# A helical minibinder against a fructose transporter IIB subunit

A tyrosine on one helix is the most distinctive residue of the site studied here, on the PTS fructose transporter subunit IIB from Lactobacillales. Every structure and binding outcome below is a computational estimate, and none has been measured.

Target sequence: MTKILAACGAGVNSSHQIKHAIEEEMKKRGYSVTCDAVMIKDITEDMLNKYDIFAEIADTDFSFDIKIPVVNAGPILYRIPAMAKPVYDEIESIIK

Starting minibinder, 87 residues: SPKERFLPAFVKLLFKLFMDLVNGKAEKVTPEGIEKLRRLAERMESPAALKGVDDFVQFARDRAPNVTDDQGMDFFNRVRDDIMAEN

This is the structural model for those sequences.
Amino acid sequence: MTKILAACGAGVNSSHQIKHAIEEEMKKRGYSVTCDAVMIKDITEDMLNKYDIFAEIADTDFSFDIKIPVVNAGPILYRIPAMAKPVYDEIESIIK
Amino acid sequence: SPKERFLPAFVKLLFKLFMDLVNGKAEKVTPEGIEKLRRLAERMESPAALKGVDDFVQFARDRAPNVTDDQGMDFFNRVRDDIMAEN
């Protein structure tokens, strides 16, 4: 099972939208994925390292180095399917 | 179509500029960035996109530095919806 962390700097609602979209699409593609949605301010290095993928909505500026794969998930929020597809493709490529 | 061709670049730049406002980085919303956005809207030949640029300038003026995530997403979604509904 793949664990994804989605985060937004301004609020949790955007990261919840990303969470639901990722879980739904990856399930359709046949993958077992869970995604948690949090605010950036709530993320510690130890917490992040428990995940397999970090899905950022805007550029993040952590005081620590990110050691897991990072995906820019912002295009999911555009709600234009053709622009969301590369995000899902990238996640799939990491899971495989 | 010109709209389909330039829509991805337009929405990407608009989203970045509004996220700069939401994240308290209003100094990154420069006249140069706004002019680039306007030029994309012109290439789209889209009155709705041009209006969206003017509305963004007014939104930024009226709301910065107090733009919330919900306010920004509502604005972005309305501009996108107006463009998609345009004939």

The tyrosine, target Y78, was initially surrounded by V11 and F15 from the binder's first helix and F76 and R80 from its fourth. Elsewhere, binder D69 and D70 hydrogen-bonded to target S14 and N13, respectively. Each trial mutated the running best binder and was compared with it.

## The tyrosine and the flanking polar residues

Trial 1 combined V11A and K12R in the first helix, and predicted affinity fell. Valine had contacted target Y78 and I80, whereas the shorter alanine reached only Y78. Arginine brushed more of the target than lysine had, but only lightly, and probably could not replace the lost hydrophobic contact.

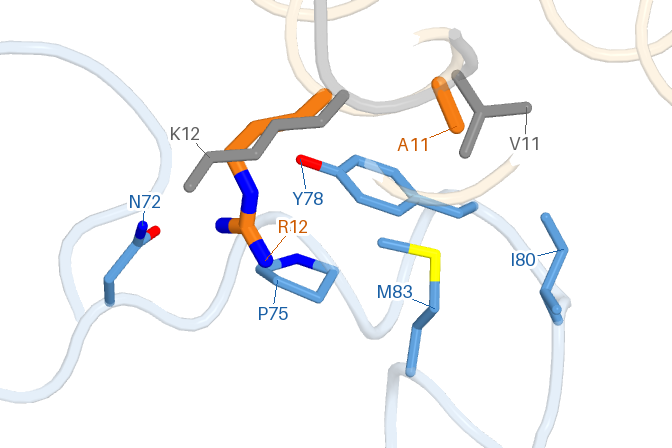
V11A and K12R near target Y78, I80 and M83, with old side chains gray, new ones orange and target residues blue. In every panel, a dashed line is a polar contact in that particular model; only those that persist from model to model count as bonds in the text.

Trial 2 introduced L7E, V11T, K12E and D69N, giving a far poorer predicted binder. No reliable complex emerged, so the cause is uncertain. The mutations brought acidic or polar groups near target Y78 and I80 and removed the charge facing target S14.

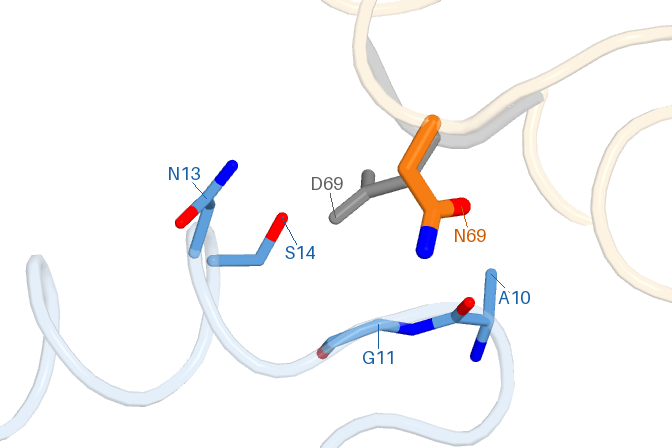
D69N, overlaid on the earlier design's pose, near target N13 and S14.

In trial 3, N77W in the fourth helix raised predicted affinity. Asparagine had only grazed target L77 and R79; tryptophan lay against target Q17 and R79 and hydrogen-bonded to the backbone of target L77. An indole offers both a broad face and an NH donor, which plausibly suits these long polar side chains beside an available carbonyl. Binder N23 also gained a bond to the target A10 backbone, although F15 lost contact with target I57. This variant became the running best.

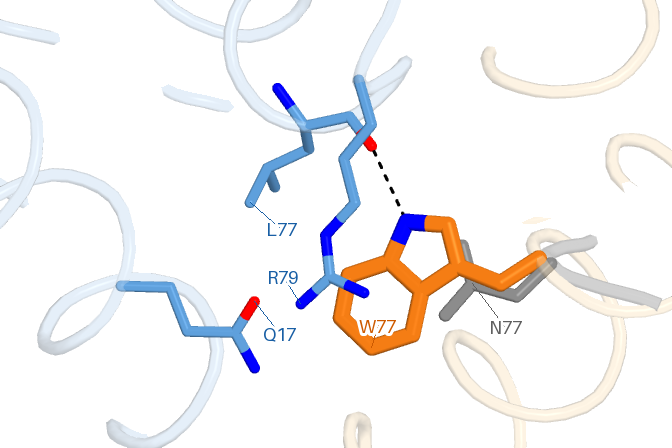
N77W beside target Q17, L77 and R79.

With V11K, F15L, N23W and W77E, trial 4 greatly underperformed in silico. Its placement on the target could not be modelled confidently. It put a charge at a hydrophobic contact, removed aromatic rings at 15 and 77 and added bulk beside target G9 and A10, any of which might have contributed.

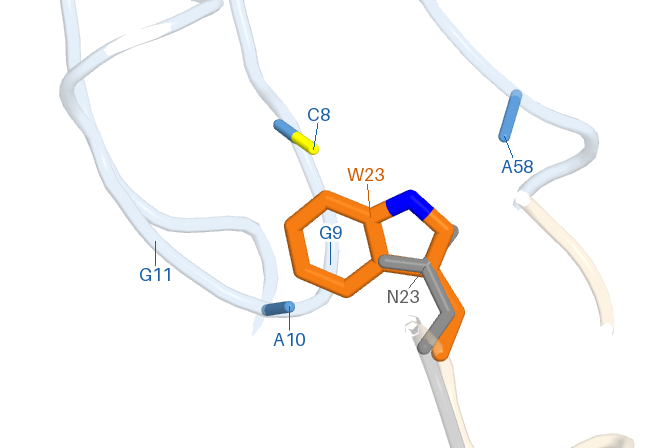
N23W, superimposed on the earlier pose, near target G9, A10 and G11.

Trial 5 paired K12P with R63N, and predicted affinity was higher. Proline rested against target Y78, which lysine had only skimmed, while position 63, in the third helix, had no lasting target contact in either form. Proline can strain a helix, but its compact nonpolar ring may suit the tyrosine. Both mutations were kept.

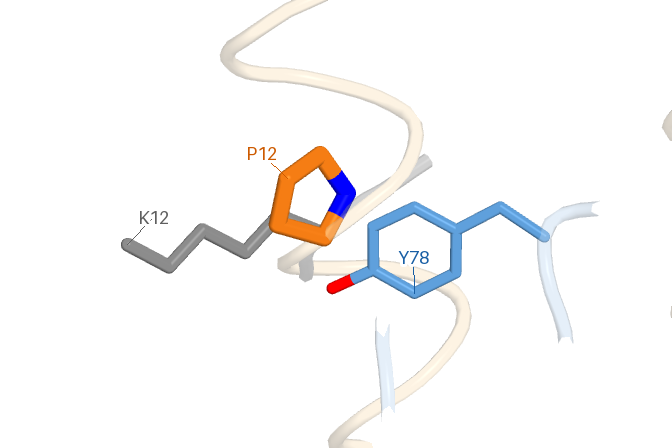
K12P next to target Y78.

P12K and F15Y, in trial 6, yielded a poorer predicted binder. The restored lysine again made little contact with target Y78. Tyrosine kept the phenylalanine's contacts with target G74, L77 and Y78 and hydrogen-bonded to the target I57 backbone, but binder N23 lost its bond to target A10. The new hydrogen bond may not have repaid the cost of burying a hydroxyl, though P12K could equally be responsible.

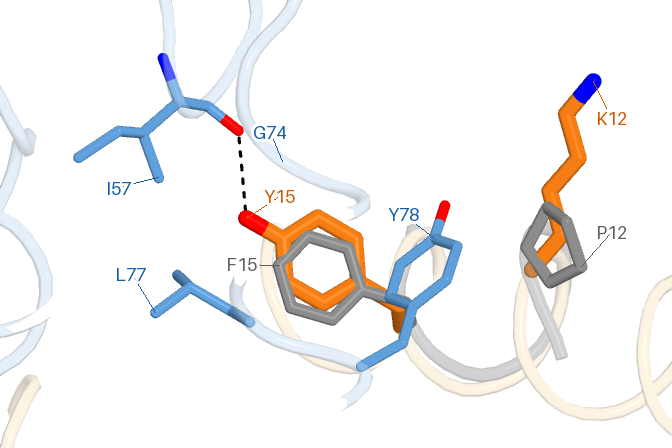
F15Y and P12K with target I57, G74, L77 and Y78.

Predicted affinity also fell with L7P and V11T in trial 7. Position 7 lost its slight contact with target M83, and threonine, like alanine earlier, retained target Y78 but not I80. Threonine resembles valine in shape, so its polarity may have mattered, as may another proline in the first helix.

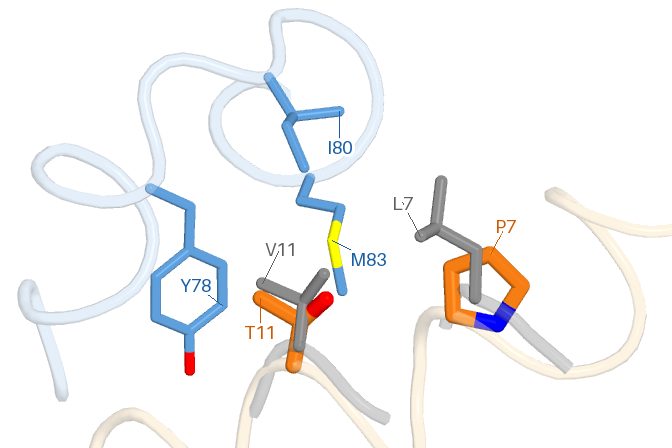
V11T and L7P near target Y78, I80 and M83.

Trial 8 carried P12E, D20L, F76Y and W77N, and underperformed in silico. Glutamate loosened the contact with target Y78, and asparagine gave up the tryptophan's packing and hydrogen bond. Binder Y76 added a bond to the target Y78 backbone, apparently too little to compensate, while position 20 stayed off the target.

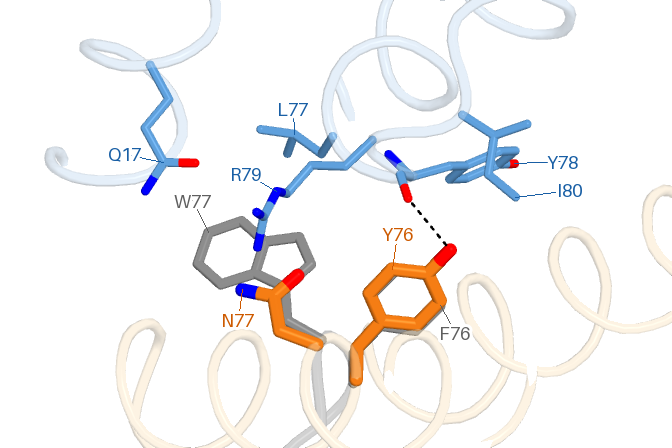
W77N and F76Y beside target Q17, L77, Y78 and R79.

In trial 9, F15M, V22I, F76M and W77Q lowered predicted affinity sharply. The complex was too uncertain to interpret, but the aromatic side chains contacting target L77, Y78 and R79 had all become flexible chains, which probably offered a less defined surface.

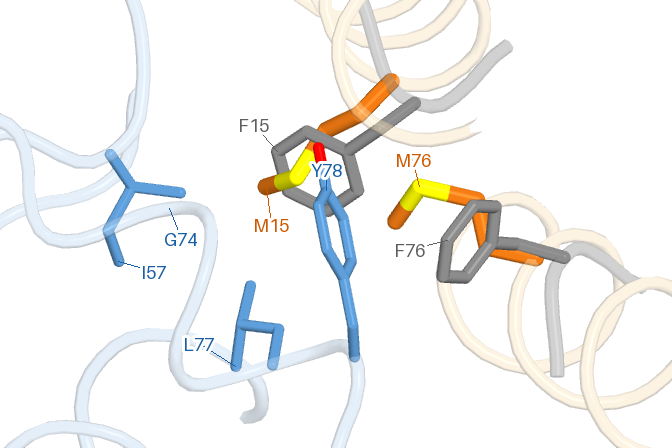
F15M and F76M with target I57, G74, L77 and Y78.

## The glycine-rich loop and its adjoining helix

Trial 10 brought together E4A, D20F, V22I and D70G, and outperformed the running best in silico. Isoleucine preserved the valine's contact with target A10, and binder M19 gained one with target A58. Glycine surrendered the aspartate's hydrogen bond to target N13, which was therefore dispensable here. Positions 4 and 20 had no consistent target contact, and the contacts do not clearly explain the gain. All four mutations were carried forward.

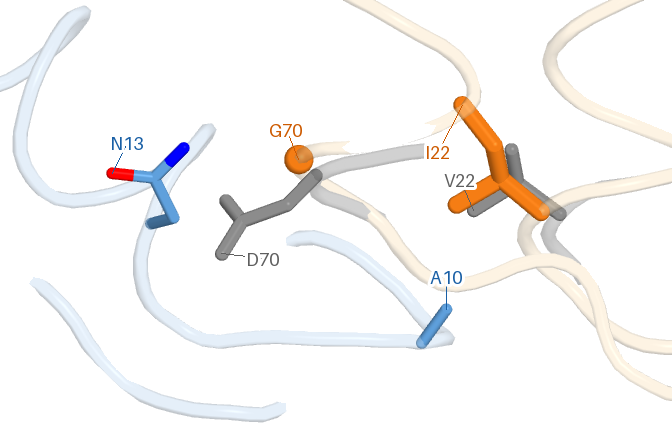
V22I and D70G near target A10 and N13.

R5K, alone in trial 11, left predicted affinity essentially unchanged. Neither residue at this first-helix position engaged the target, and the positive charge was conserved. The running best retained R5.

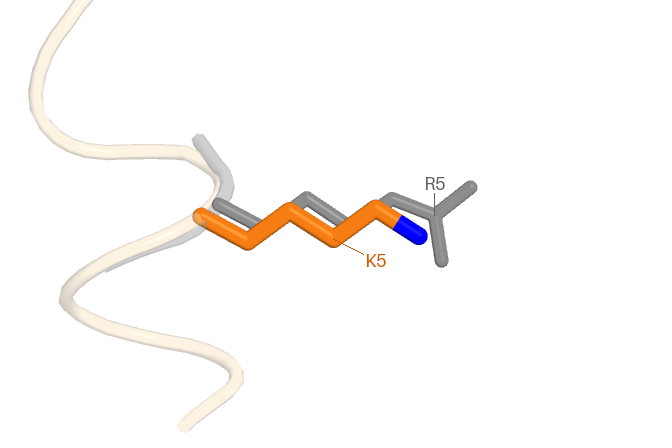
R5K, with no target residue close enough to be drawn.

Trial 12 made F18I, E35A, D62E and D69E, producing a better predicted binder. Only position 69 contacted the target. Aspartate had hydrogen-bonded to the backbone of target N13 and S14 and to the S14 side chain; glutamate kept the S14 bonds, lost that to N13 and lay against target G11. A carboxylate suits the start of a helix, where backbone NH groups are exposed, and the longer chain may have fitted better. Binder K25 also formed a salt bridge with target D61, while M73 lost contact with target L77. No single mutation could be credited, and the set entered the running best.

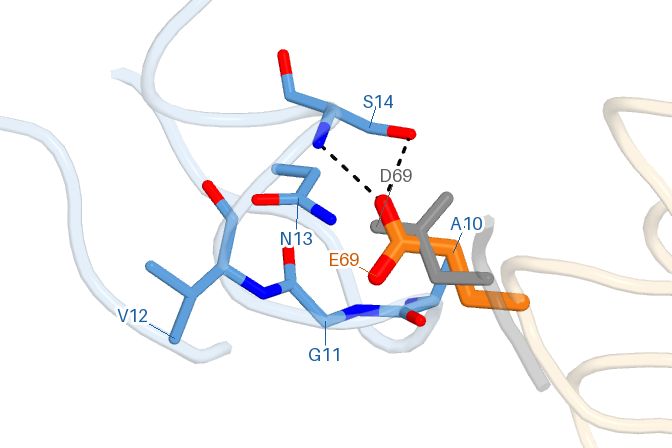
D69E beside target G11, N13 and S14.

## The aromatic contacts and the serine site

In trial 13, F15L alone caused a large fall in predicted affinity. Phenylalanine had spanned target I57, G74, L77 and Y78, but leucine contacted only Y78, and binder P8 and V11 both lost target M83. Hydrophobicity alone was evidently insufficient: the flat ring seems to fill this hollow and help seat the first helix.

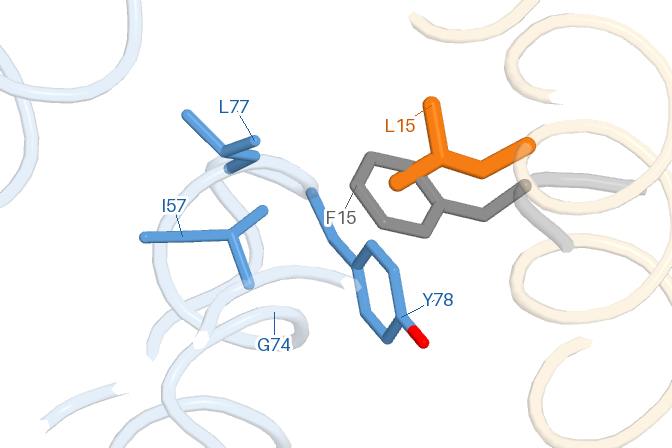
F15L among target I57, G74, L77 and Y78.

Trial 14 combined F15L with E69S, and predicted affinity was again much lower. Leucine reached target L77 and Y78 but still missed I57 and G74, while the short serine lost the glutamate's bonds to target S14. Because F15L was so costly by itself, the serine's share could not be judged.

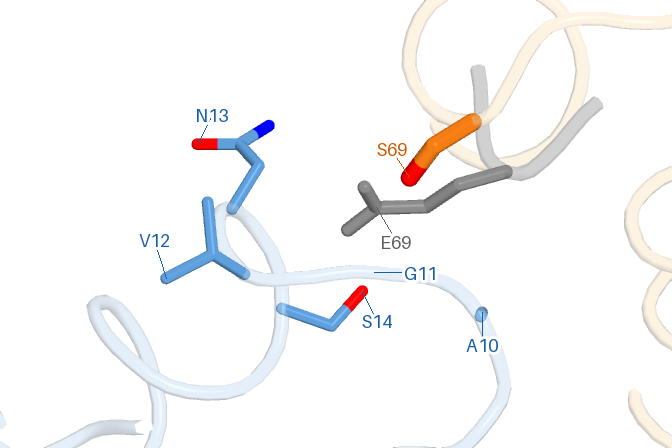
E69S near target A10, N13 and S14.

The L7E, F15W, M19A and M84I variant of trial 15 underperformed heavily in silico. No dependable binding arrangement was found. Tryptophan may have been too large for the hollow, but the other mutations also altered residues facing target M83, A58 and I80.

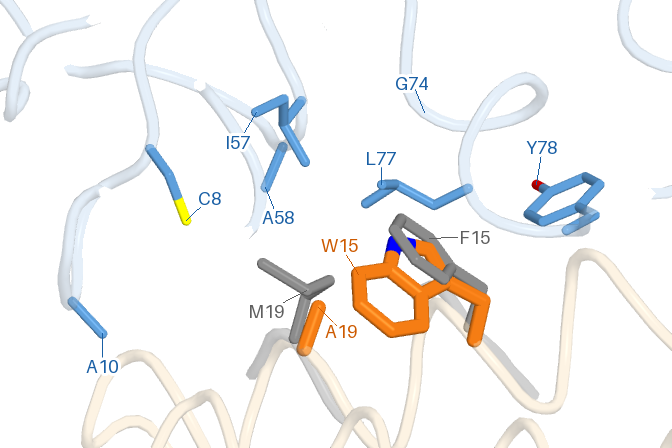
F15W and M19A near target I57, A58, G74, L77 and Y78.

Trial 16 changed only F76L, which was expected to hurt binding. Leucine still touched target Y78, yet binder F15 lost target I57, and P8 and V11 lost target M83. New contacts from binder P12 to target M83 and M73 to target L77 did not compensate. The ring at 76 may therefore help position its neighbours.

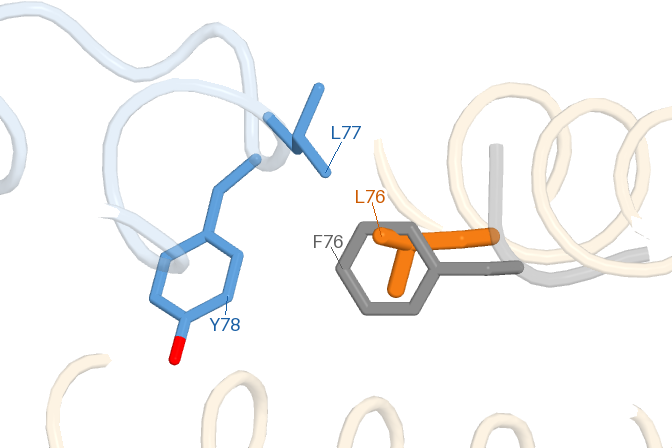
F76L beside target L77 and Y78.

P8F and E69Q lowered predicted affinity in trial 17. Phenylalanine contacted target M83, as proline had. Glutamine kept a bond to the target S14 side chain but lost its backbone and target G11, perhaps because a neutral amide suits the helix start less well. Binder F15 and I22 also lost target I57 and A10, respectively.

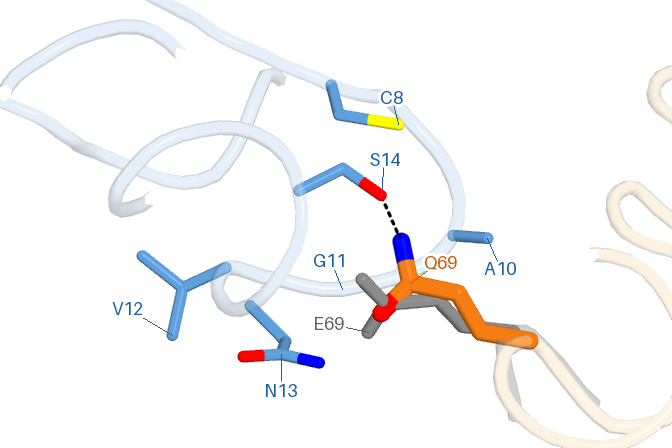
E69Q near target G11, N13 and S14.

Trial 18 applied R5K, E45R, E69D and W77N, and predicted affinity was lower. Positions 5 and 45 stayed clear of the target. Aspartate touched target A10 without bonding to S14, although it had made that bond in earlier designs. Asparagine again forfeited the tryptophan's contacts, and binder R80 lost its bond to the target R79 backbone and sat near that residue's like charge. In light of trial 3, W77N probably contributed.

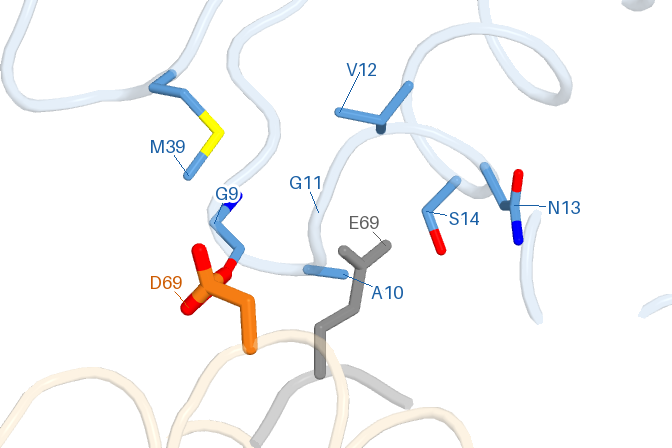
E69D near target A10, G11 and S14.

With F15Y, I22F, E69A and F76V, trial 19 gave a much poorer predicted binder. The model could not place it with confidence. It altered both phenylalanines around target Y78, added bulk at target A10 and removed the carboxylate at target S14, so the causes could not be separated.

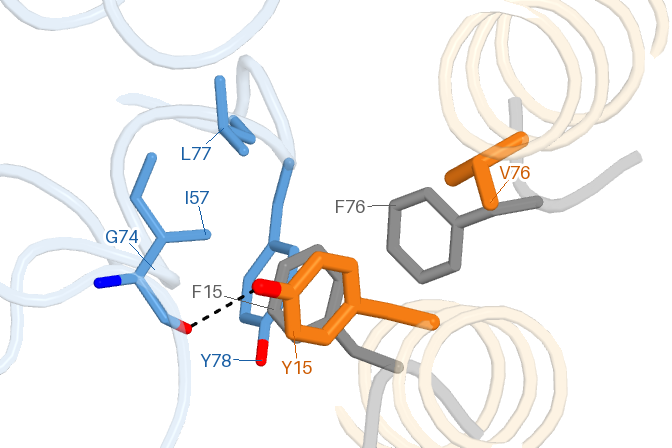
F15Y and F76V with target I57, G74, L77 and Y78.

## What the predictions favor

The best design overall came from trial 12 and included the mutations of trials 3, 5 and 10. Its interface was modelled confidently, and its predicted affinity was far higher than that of the starting design.

Final sequence: SPKARFLPAFVPLLFKLIMFLINGKAEKVTPEGIAKLRRLAERMESPAALKGVDDFVQFARENAPNVTEGQGMDFFWRVRDDIMAEN

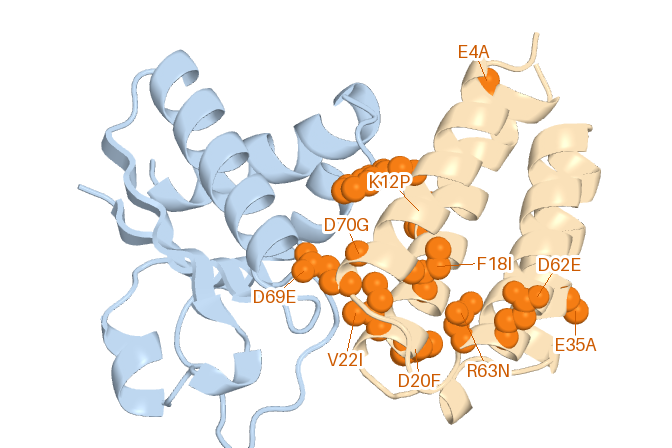
The final complex, with the target pale blue, the binder pale orange and side chains that differ from the start as orange spheres.

The predictions favor an aromatic framework in the binder, each part supported by a single mutation: phenylalanine at 15 between target I57, G74, L77 and Y78, phenylalanine at 76 against target Y78, and tryptophan at 77 along target Q17 and R79.

Evidence for the surrounding positions came from combined mutations and is less certain. It favors valine at binder 11 to reach target I80, proline at 12 against target Y78, and a carboxylate at 69, possibly best as glutamate, for target S14. In the final model, binder P8, M19, I22 and M84 supplied further nonpolar contacts, R80 bonded to the backbone of target Y78 and R79, and K25 paired with target D61.

The predictions argue against leucine at binder 15 or 76, asparagine at 77 and, more tentatively, smaller or polar residues at 11. They also caution against adding hydroxyls to the two phenylalanines, since variants that gained a hydrogen bond this way, alongside other mutations, were poorer predicted binders.